Client: My target is a bacterial ureidoglycolate hydrolase: MRTIKAQKLTAEAFSKYGAFYNLVEPAGNALGSFFNDKVALPVSGNVPVTFSSLVTEKADKMIVNSAEYHNYTGEGILPLDGDVVIHVAPPTKDPVPELTEAFVVPKGTVVKLNTGVWHLGPMPVEEDVVHVLIVLPERVYANDCYVVDYPEEDWIEIEL
My starting binder is this nanobody: EVQLAESGGGLVEPGGSLRLSCAASGRLFSLLAYGWGRQAPGKQRELVATILADGSTTYVDSVKGRFTISRDNAKNTVYLQMNSLKPEDTAVYYCNAFQQYRASLQLLSWGQGTQVTVSS

Predicted starting complex, target first:
Amino acid sequence: MRTIKAQKLTAEAFSKYGAFYNLVEPAGNALGSFFNDKVALPVSGNVPVTFSSLVTEKADKMIVNSAEYHNYTGEGILPLDGDVVIHVAPPTKDPVPELTEAFVVPKGTVVKLNTGVWHLGPMPVEEDVVHVLIVLPERVYANDCYVVDYPEEDWIEIEL
Amino acid sequence: EVQLAESGGGLVEPGGSLRLSCAASGRLFSLLAYGWGRQAPGKQRELVATILADGSTTYVDSVKGRFTISRDNAKNTVYLQMNSLKPEDTAVYYCNAFQQYRASLQLLSWGQGTQVTVSS
């Protein structure tokens, strides 16, 4: 089984997959106390955007065994009470497991995944349970979520 | 962290039955999905049955109608009832726990496995 290390979120490493911003220690240009327009979620159509809670439990081993993508939206991910790992791969027609990268998303940092990016997670780093805000159009799971399960030969273990 | 312990494997004649059990630890048993995978010698592991948090189940064609996955949320236990066993069912059987992300199942853990051998 191939092994990859979870990376720190940096603009250099993450920019091809999306964007991120520390909401609780904001920096950069602002309109007074309002640090405007730092992370933008692209959404097509006229479907309500929803704010959902994901309850995620720490894995014994962080295994990349599957990935999903969305065609008409990015995805917002904000860990509320602990750090998590997400894994991502470029938005190819079929997933290329060899191109998978993993990132630690700190508590209070919002991530946007670009439309089409192969992904799964979040998985807690330290806490047994982490609550994560997920921002997606309403009912994406029914009409805009495409899943591939990897054969075991393509599985990847993520190490911290 | 979810830990899984399988039991119930053994040697059985063709046409016989076995019931596998998987004791799960963890705080979120009722929110997780579970499955039974198997690995025969020289073959890739295959997930043969899954049960989601809402109790809905999925089976591969080779076991449909013969195997039944179930869960008991009060006992934190997952079961695989295997009937009409065939020599082709000989494998190490693993209990799997998954984080359920809507339609996607992210593997959280698997047990050490229990051997099932079907031979005359």
Where does it sit?

Consultant: On a site made mostly of strands, where the target's hydrophobic L54, I63 and L120 mix with its acidic E57, D60 and E68. The binder's CDR3 loop supplies most contacts, helped by CDR1. Numbering is sequential along each chain. All structures and binding effects here are computed predictions, not measurements.

Client: I'll start with binder edits Y101M, S104W and Q106L. Y101 rests on target L54, L120 and G121, S104 hydrogen-bonds to target E68, and Q106 to the target's I63 backbone. Is this mutant a better binder?

Consultant: No, it's predicted to be far poorer, so the start remains our reference, the best design so far. No reliable pose emerges. Tryptophan may be too bulky at 104, but any of the edits could be responsible.

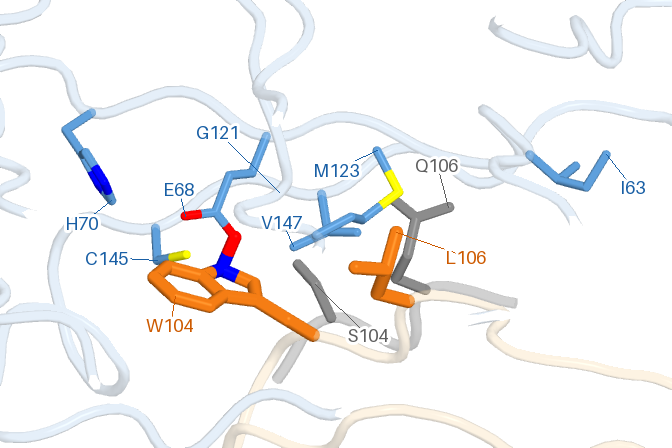
Q106L and S104W near target I63, E68 and M123, with old side chains gray, new ones orange and target residues blue. The close-ups each come from a single predicted structure, whose polar contacts are dashed; the text counts only contacts that most of the models share.

Client: Up, down or flat for Q99N with L107H? Q99 hydrogen-bonds to the target backbone at V55 and E57, and L107 lies against target I63, N65 and W155.

Consultant: Sharply up, in the prediction, making this the reference. N99 trades the V55 bond for one to target T56, which binder Y101 now bonds too. H107 keeps leucine's contacts. The shorter amide may fit better around T56, though neither edit is tested alone.

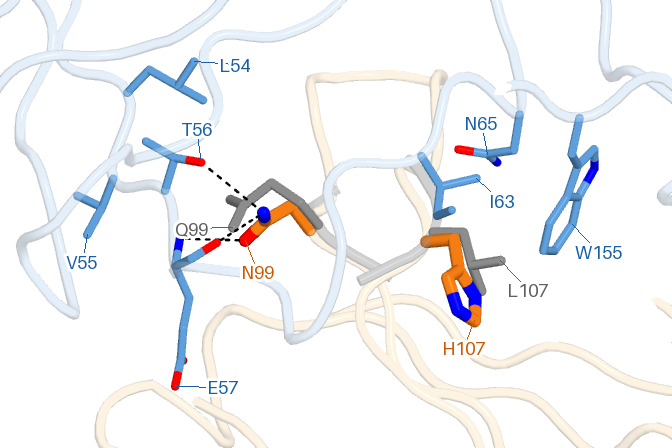
L107H and Q99N beside target T56, E57, I63 and W155.

Client: Do Y101K and A103P damage binding? Y101 covers target L54 and L120 and bonds to T56 and the P122 backbone; A103 just grazes target V147.

Consultant: They do; predicted binding suffers badly. K101 keeps only target L54, and P103 finds no lasting partner. Losing tyrosine's packing and hydrogen bonds is the likely cost.

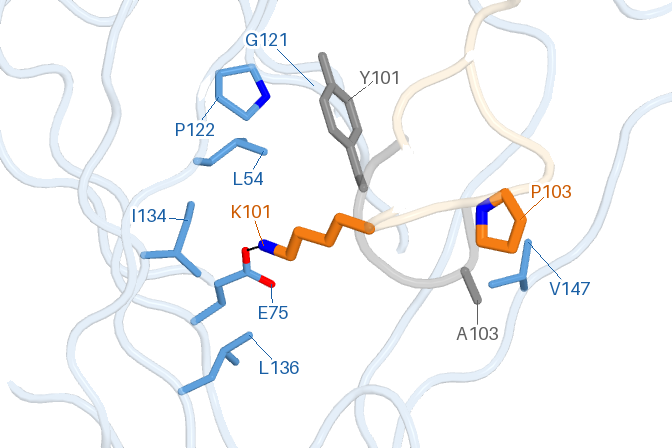
Y101K and A103P near target L54, P122 and V147.

Client: Would L32F with S109I make the binder better? L32 only brushes target E57, and S109 target D60.

Consultant: Probably not; it looks far worse, with no dependable modelled pose. Such faint original contacts don't explain the drop, though larger hydrophobic groups may sit poorly beside those acids.

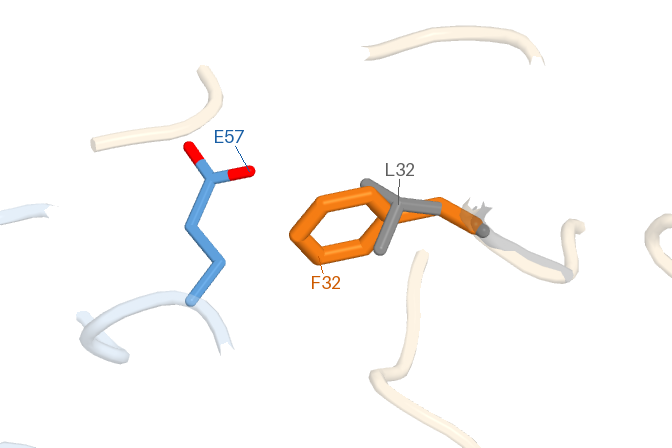
L32F beside target E57, with the mutant laid onto the earlier design's pose.

Client: Rate L28N with L105N for affinity. L28 leans on target V55, E57 and V129, while L105's backbone bonds to target N65.

Consultant: Negative, the prediction says. N105 keeps the backbone bond. N28 hydrogen-bonds to target E57 but leaves both valines. That lost packing might matter, but the edit at 105 could also be responsible.

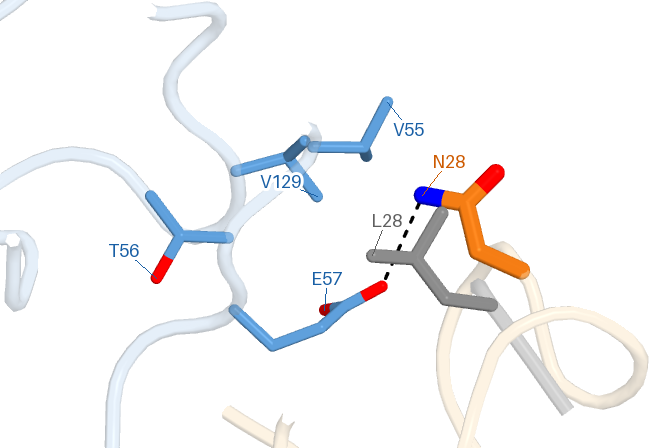
L28N near target V55, E57 and V129.

Client: Is the Y101E, Q106Y mutant better than the reference? Y101 spans target L54, T56 and L120, and Q106 touches target M123.

Consultant: No, it's computed to be a poorer binder. Y106 takes over several of Y101's contacts, including the bond to target T56. However, E101 sits near target E68 and E75, where charge repulsion may outweigh that gain.

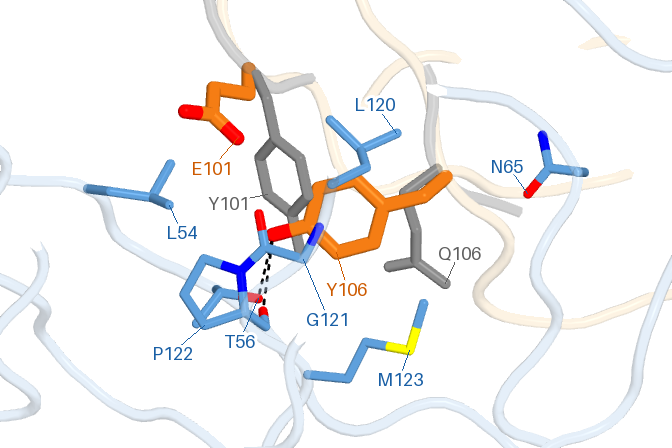
Y101E and Q106Y among target L54, T56, L120 and M123.

Client: Which way does binding go with Y101F, R102K and L105I? Y101 bonds to target T56, R102 pairs with target E68 and touches Y141, and L105's backbone holds target N65.

Consultant: Far down, as modelled. F101 still packs but, lacking the hydroxyl, loses the bonds to target T56 and P122. K102 forms salt bridges with target E68 and E75 but leaves Y141, and I105 loses its hold. The missing hydrogen bonds probably contribute.

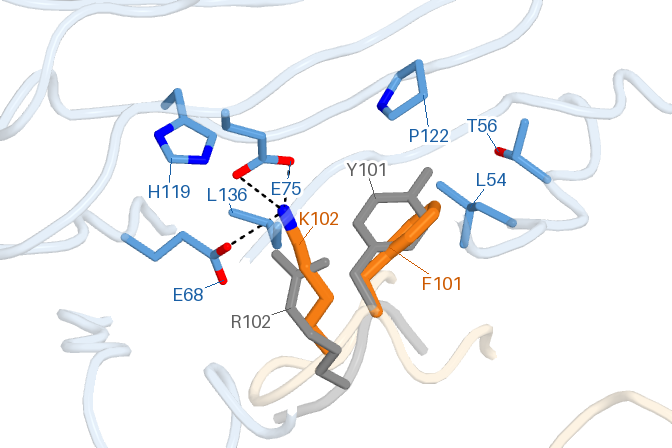
Y101F and R102K near target T56, E68, E75 and P122.

Client: Do L28E and A103T hurt? L28 contacts target V55, E57 and V129; A103 hardly reaches target V147.

Consultant: They don't; predicted binding is stable, and the reference stays. E28 keeps only target V55, T103 skims the surface, and binder R27 gains a backbone bond to target E57. Leucine's packing at 28 seems dispensable here.

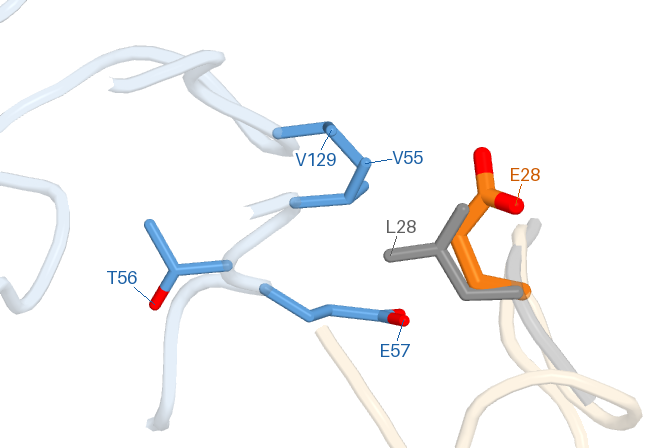
L28E beside target V55, E57 and V129.

Client: Would L32N, R102G and A103P improve things? R102 has its salt bridge to target E68 and contact with Y141, while L32 and A103 just graze target E57 and V147, respectively.

Consultant: Probably, yes; predicted binding improves, and this becomes the reference. N32 hydrogen-bonds to target E57. G102 gives up arginine's contacts, but P103 settles against target Y141, C145 and V147. Proline found no partner earlier alongside Y101K, so it may need Y101 in place or a flexible glycine next door.

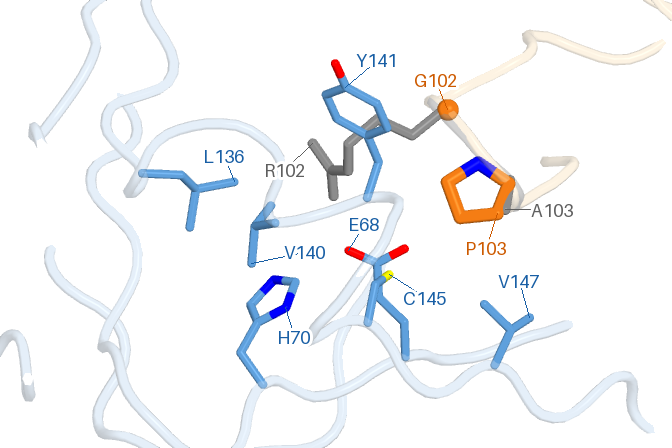
R102G and A103P near target E68, Y141, C145 and V147.

Client: Positive, negative or null for S104K with L108G? S104 bonds to target E68 and touches L120. L108 rests on target E57 and A59, pairing backbones with D60.

Consultant: Strongly negative is the prediction, and no convincing pose emerges. Lysine may not fit serine's space despite the acid nearby, while glycine removes packing and could loosen the backbone pairing.

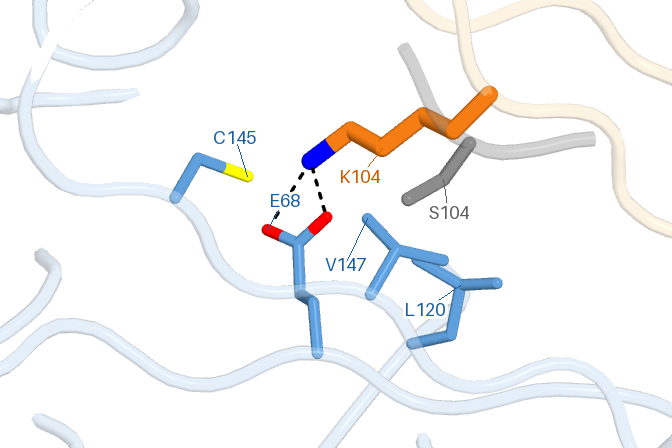
S104K near target E68, L120 and V147.

Client: Do N99R, H107L and L108Y give a better binder? N99 bonds to target T56 and E57, H107 bonds to target D60 and touches I63, and L108 holds the target's D60 backbone.

Consultant: No, a poorer one is expected. R99 keeps both bonds and L107 reaches target W155, but positions 107 and 108 both lose their bonds to target D60, a plausible cause.

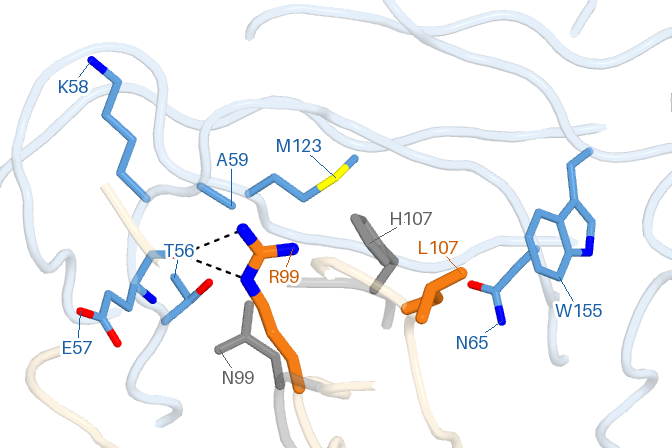
N99R and H107L beside target T56, E57, N65 and W155.

Client: Up, down or flat for G26N, N99R and H107K? G26 scarcely meets target E57, N99 bonds to target T56 and E57, and H107 contacts target D60 and I63.

Consultant: Steeply down, by the prediction. N26 gains a bond to target E57 and R99 keeps its bonds, but K107 leaves target D60 and I63, and binder Y101 loses target T56. Positive charge alone apparently doesn't satisfy this acidic site.

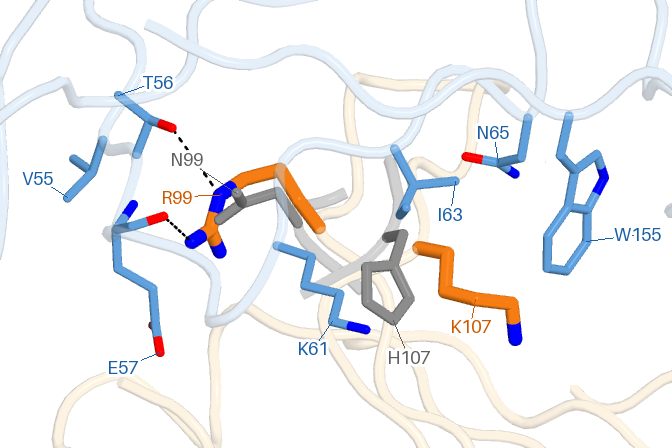
N99R and H107K near target T56, E57, I63 and W155.

Client: Starting from those same contacts at 26 and 107, does G26L with H107Y damage binding?

Consultant: It doesn't; modelled binding improves, so this is the new reference. L26 lies against target E57. Y107 keeps the hydrogen bond to target D60 and spreads over K61, I63 and W155. Tyrosine seems to combine a polar bond with broad packing, though L26 may share the credit.

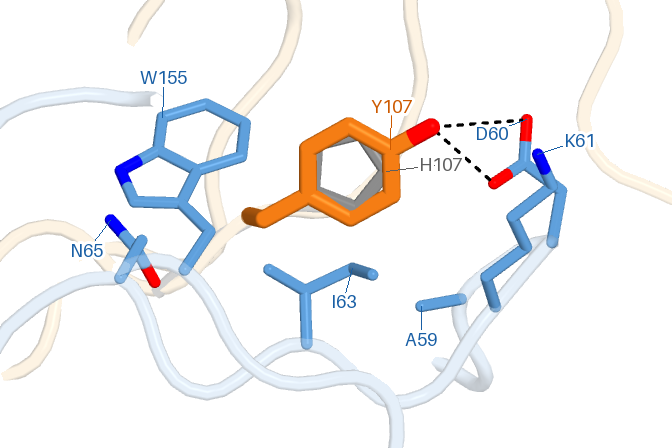
H107Y among target D60, K61, I63 and W155.

Client: Would N32L and Y107L help? N32 bonds to target E57, and Y107 has that bond to target D60 and the surrounding packing.

Consultant: Probably not; predicted binding looks worse. L107 still covers target I63 and W155, but neither leucine side chain can hydrogen-bond to the target's acids, which likely explains the decline.

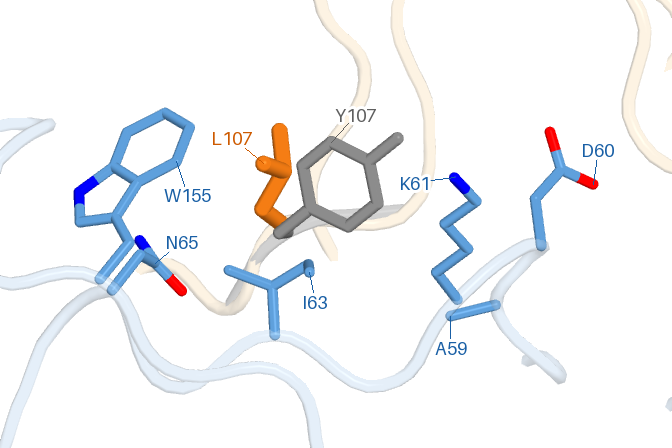
Y107L beside target D60, I63 and W155.

Client: Rate L28K, N99Y and S104I. L28 lies along target V55 to E57 and V129, N99 bonds to target T56 and E57, and S104 to target E68.

Consultant: Very negative for predicted affinity. K28 keeps some contacts, while Y99 and I104 replace hydrogen bonds with packing, and binder Y101 loses target T56. Bulk at these small polar positions probably disrupts the network.

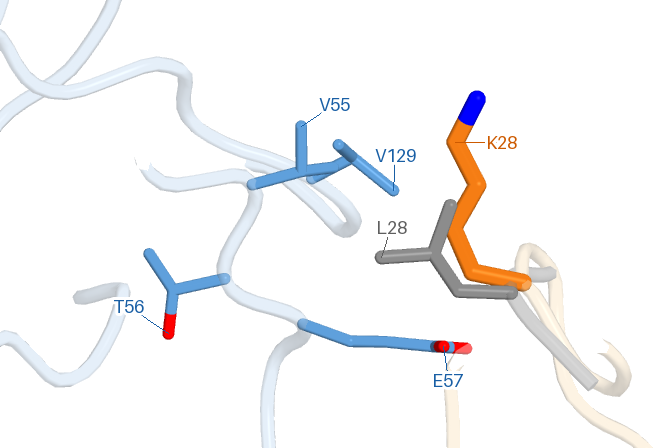
L28K near target V55, E57 and V129.

Client: Is N99Q with Y107L better than the reference? N99 bonds to target T56 and the E57 backbone, and Y107 to target D60.

Consultant: No, it's predicted to be poorer. Q99 returns to the target backbone at V55 and E57, neither it nor binder Y101 bonds to target T56, and L107 loses target D60. This again suggests those bonds matter, without separating them.

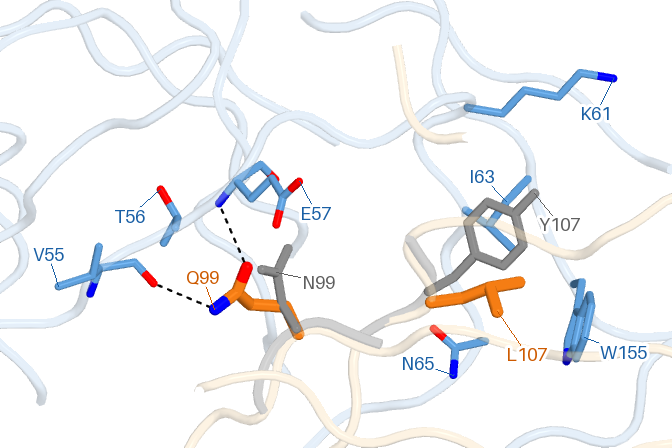
Y107L and N99Q near target V55, T56, I63 and W155.

Client: How does binding move with L28A and Y101H? L28 touches target V55 to E57 and V129; Y101 covers target L54 and L120 and bonds to T56 and P122.

Consultant: Flat, as computed, so the reference stays. A28 retains only its backbone bond to target E57. H101 still touches target L54 and bonds to T56, adding the G121 backbone. A ring that hydrogen-bonds may be enough there.

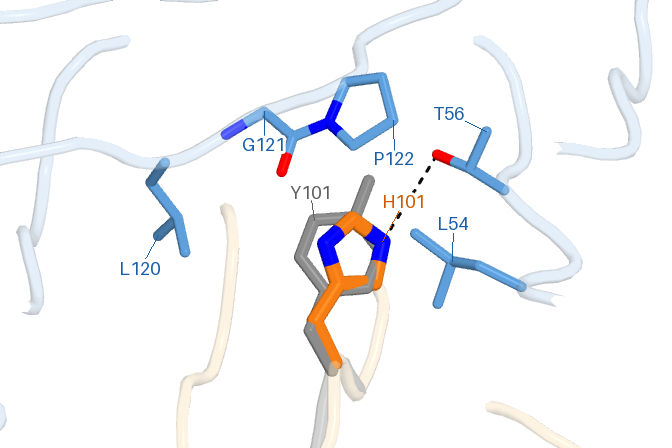
Y101H beside target L54, T56 and G121.

Client: Which design is best overall?

Consultant: The one carrying G26L, L32N, Q99N, R102G, A103P and L107Y, with a confidently modelled interface and predicted binding far better than the start's.
Its sequence is: EVQLAESGGGLVEPGGSLRLSCAASLRLFSLNAYGWGRQAPGKQRELVATILADGSTTYVDSVKGRFTISRDNAKNTVYLQMNSLKPEDTAVYYCNAFNQYGPSLQYLSWGQGTQVTVSS

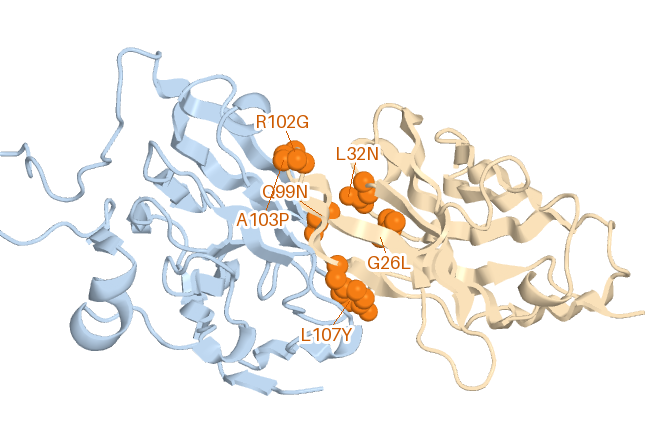
The final complex, with the target pale blue, the binder pale orange and side chains that differ from the start as orange spheres.

Client: What does this target want from a binder?

Consultant: Because the edits come in groups, preferences at single positions are inferences. The predictions favor a CDR3 that combines packing with well-placed hydrogen bonds. That means a short amide at 99 and a hydrogen-bonding ring at 101, both facing target T56, and tyrosine at 107 reaching target D60, I63 and W155. They favor glycine and proline at 102 and 103, with the proline against target Y141 and V147, and a small polar serine at 104 for target E68. Binder L105, Q106 and L108 are best kept for their bonds to target N65, I63 and D60.

In CDR1, the predictions favor leucine at 26 and asparagine at 32 beside target E57, while 28 tolerates some change. They disfavor bulk at 99 or 104, a charged side chain at 101, and edits that sacrifice the hydrogen bonds to target T56 or D60.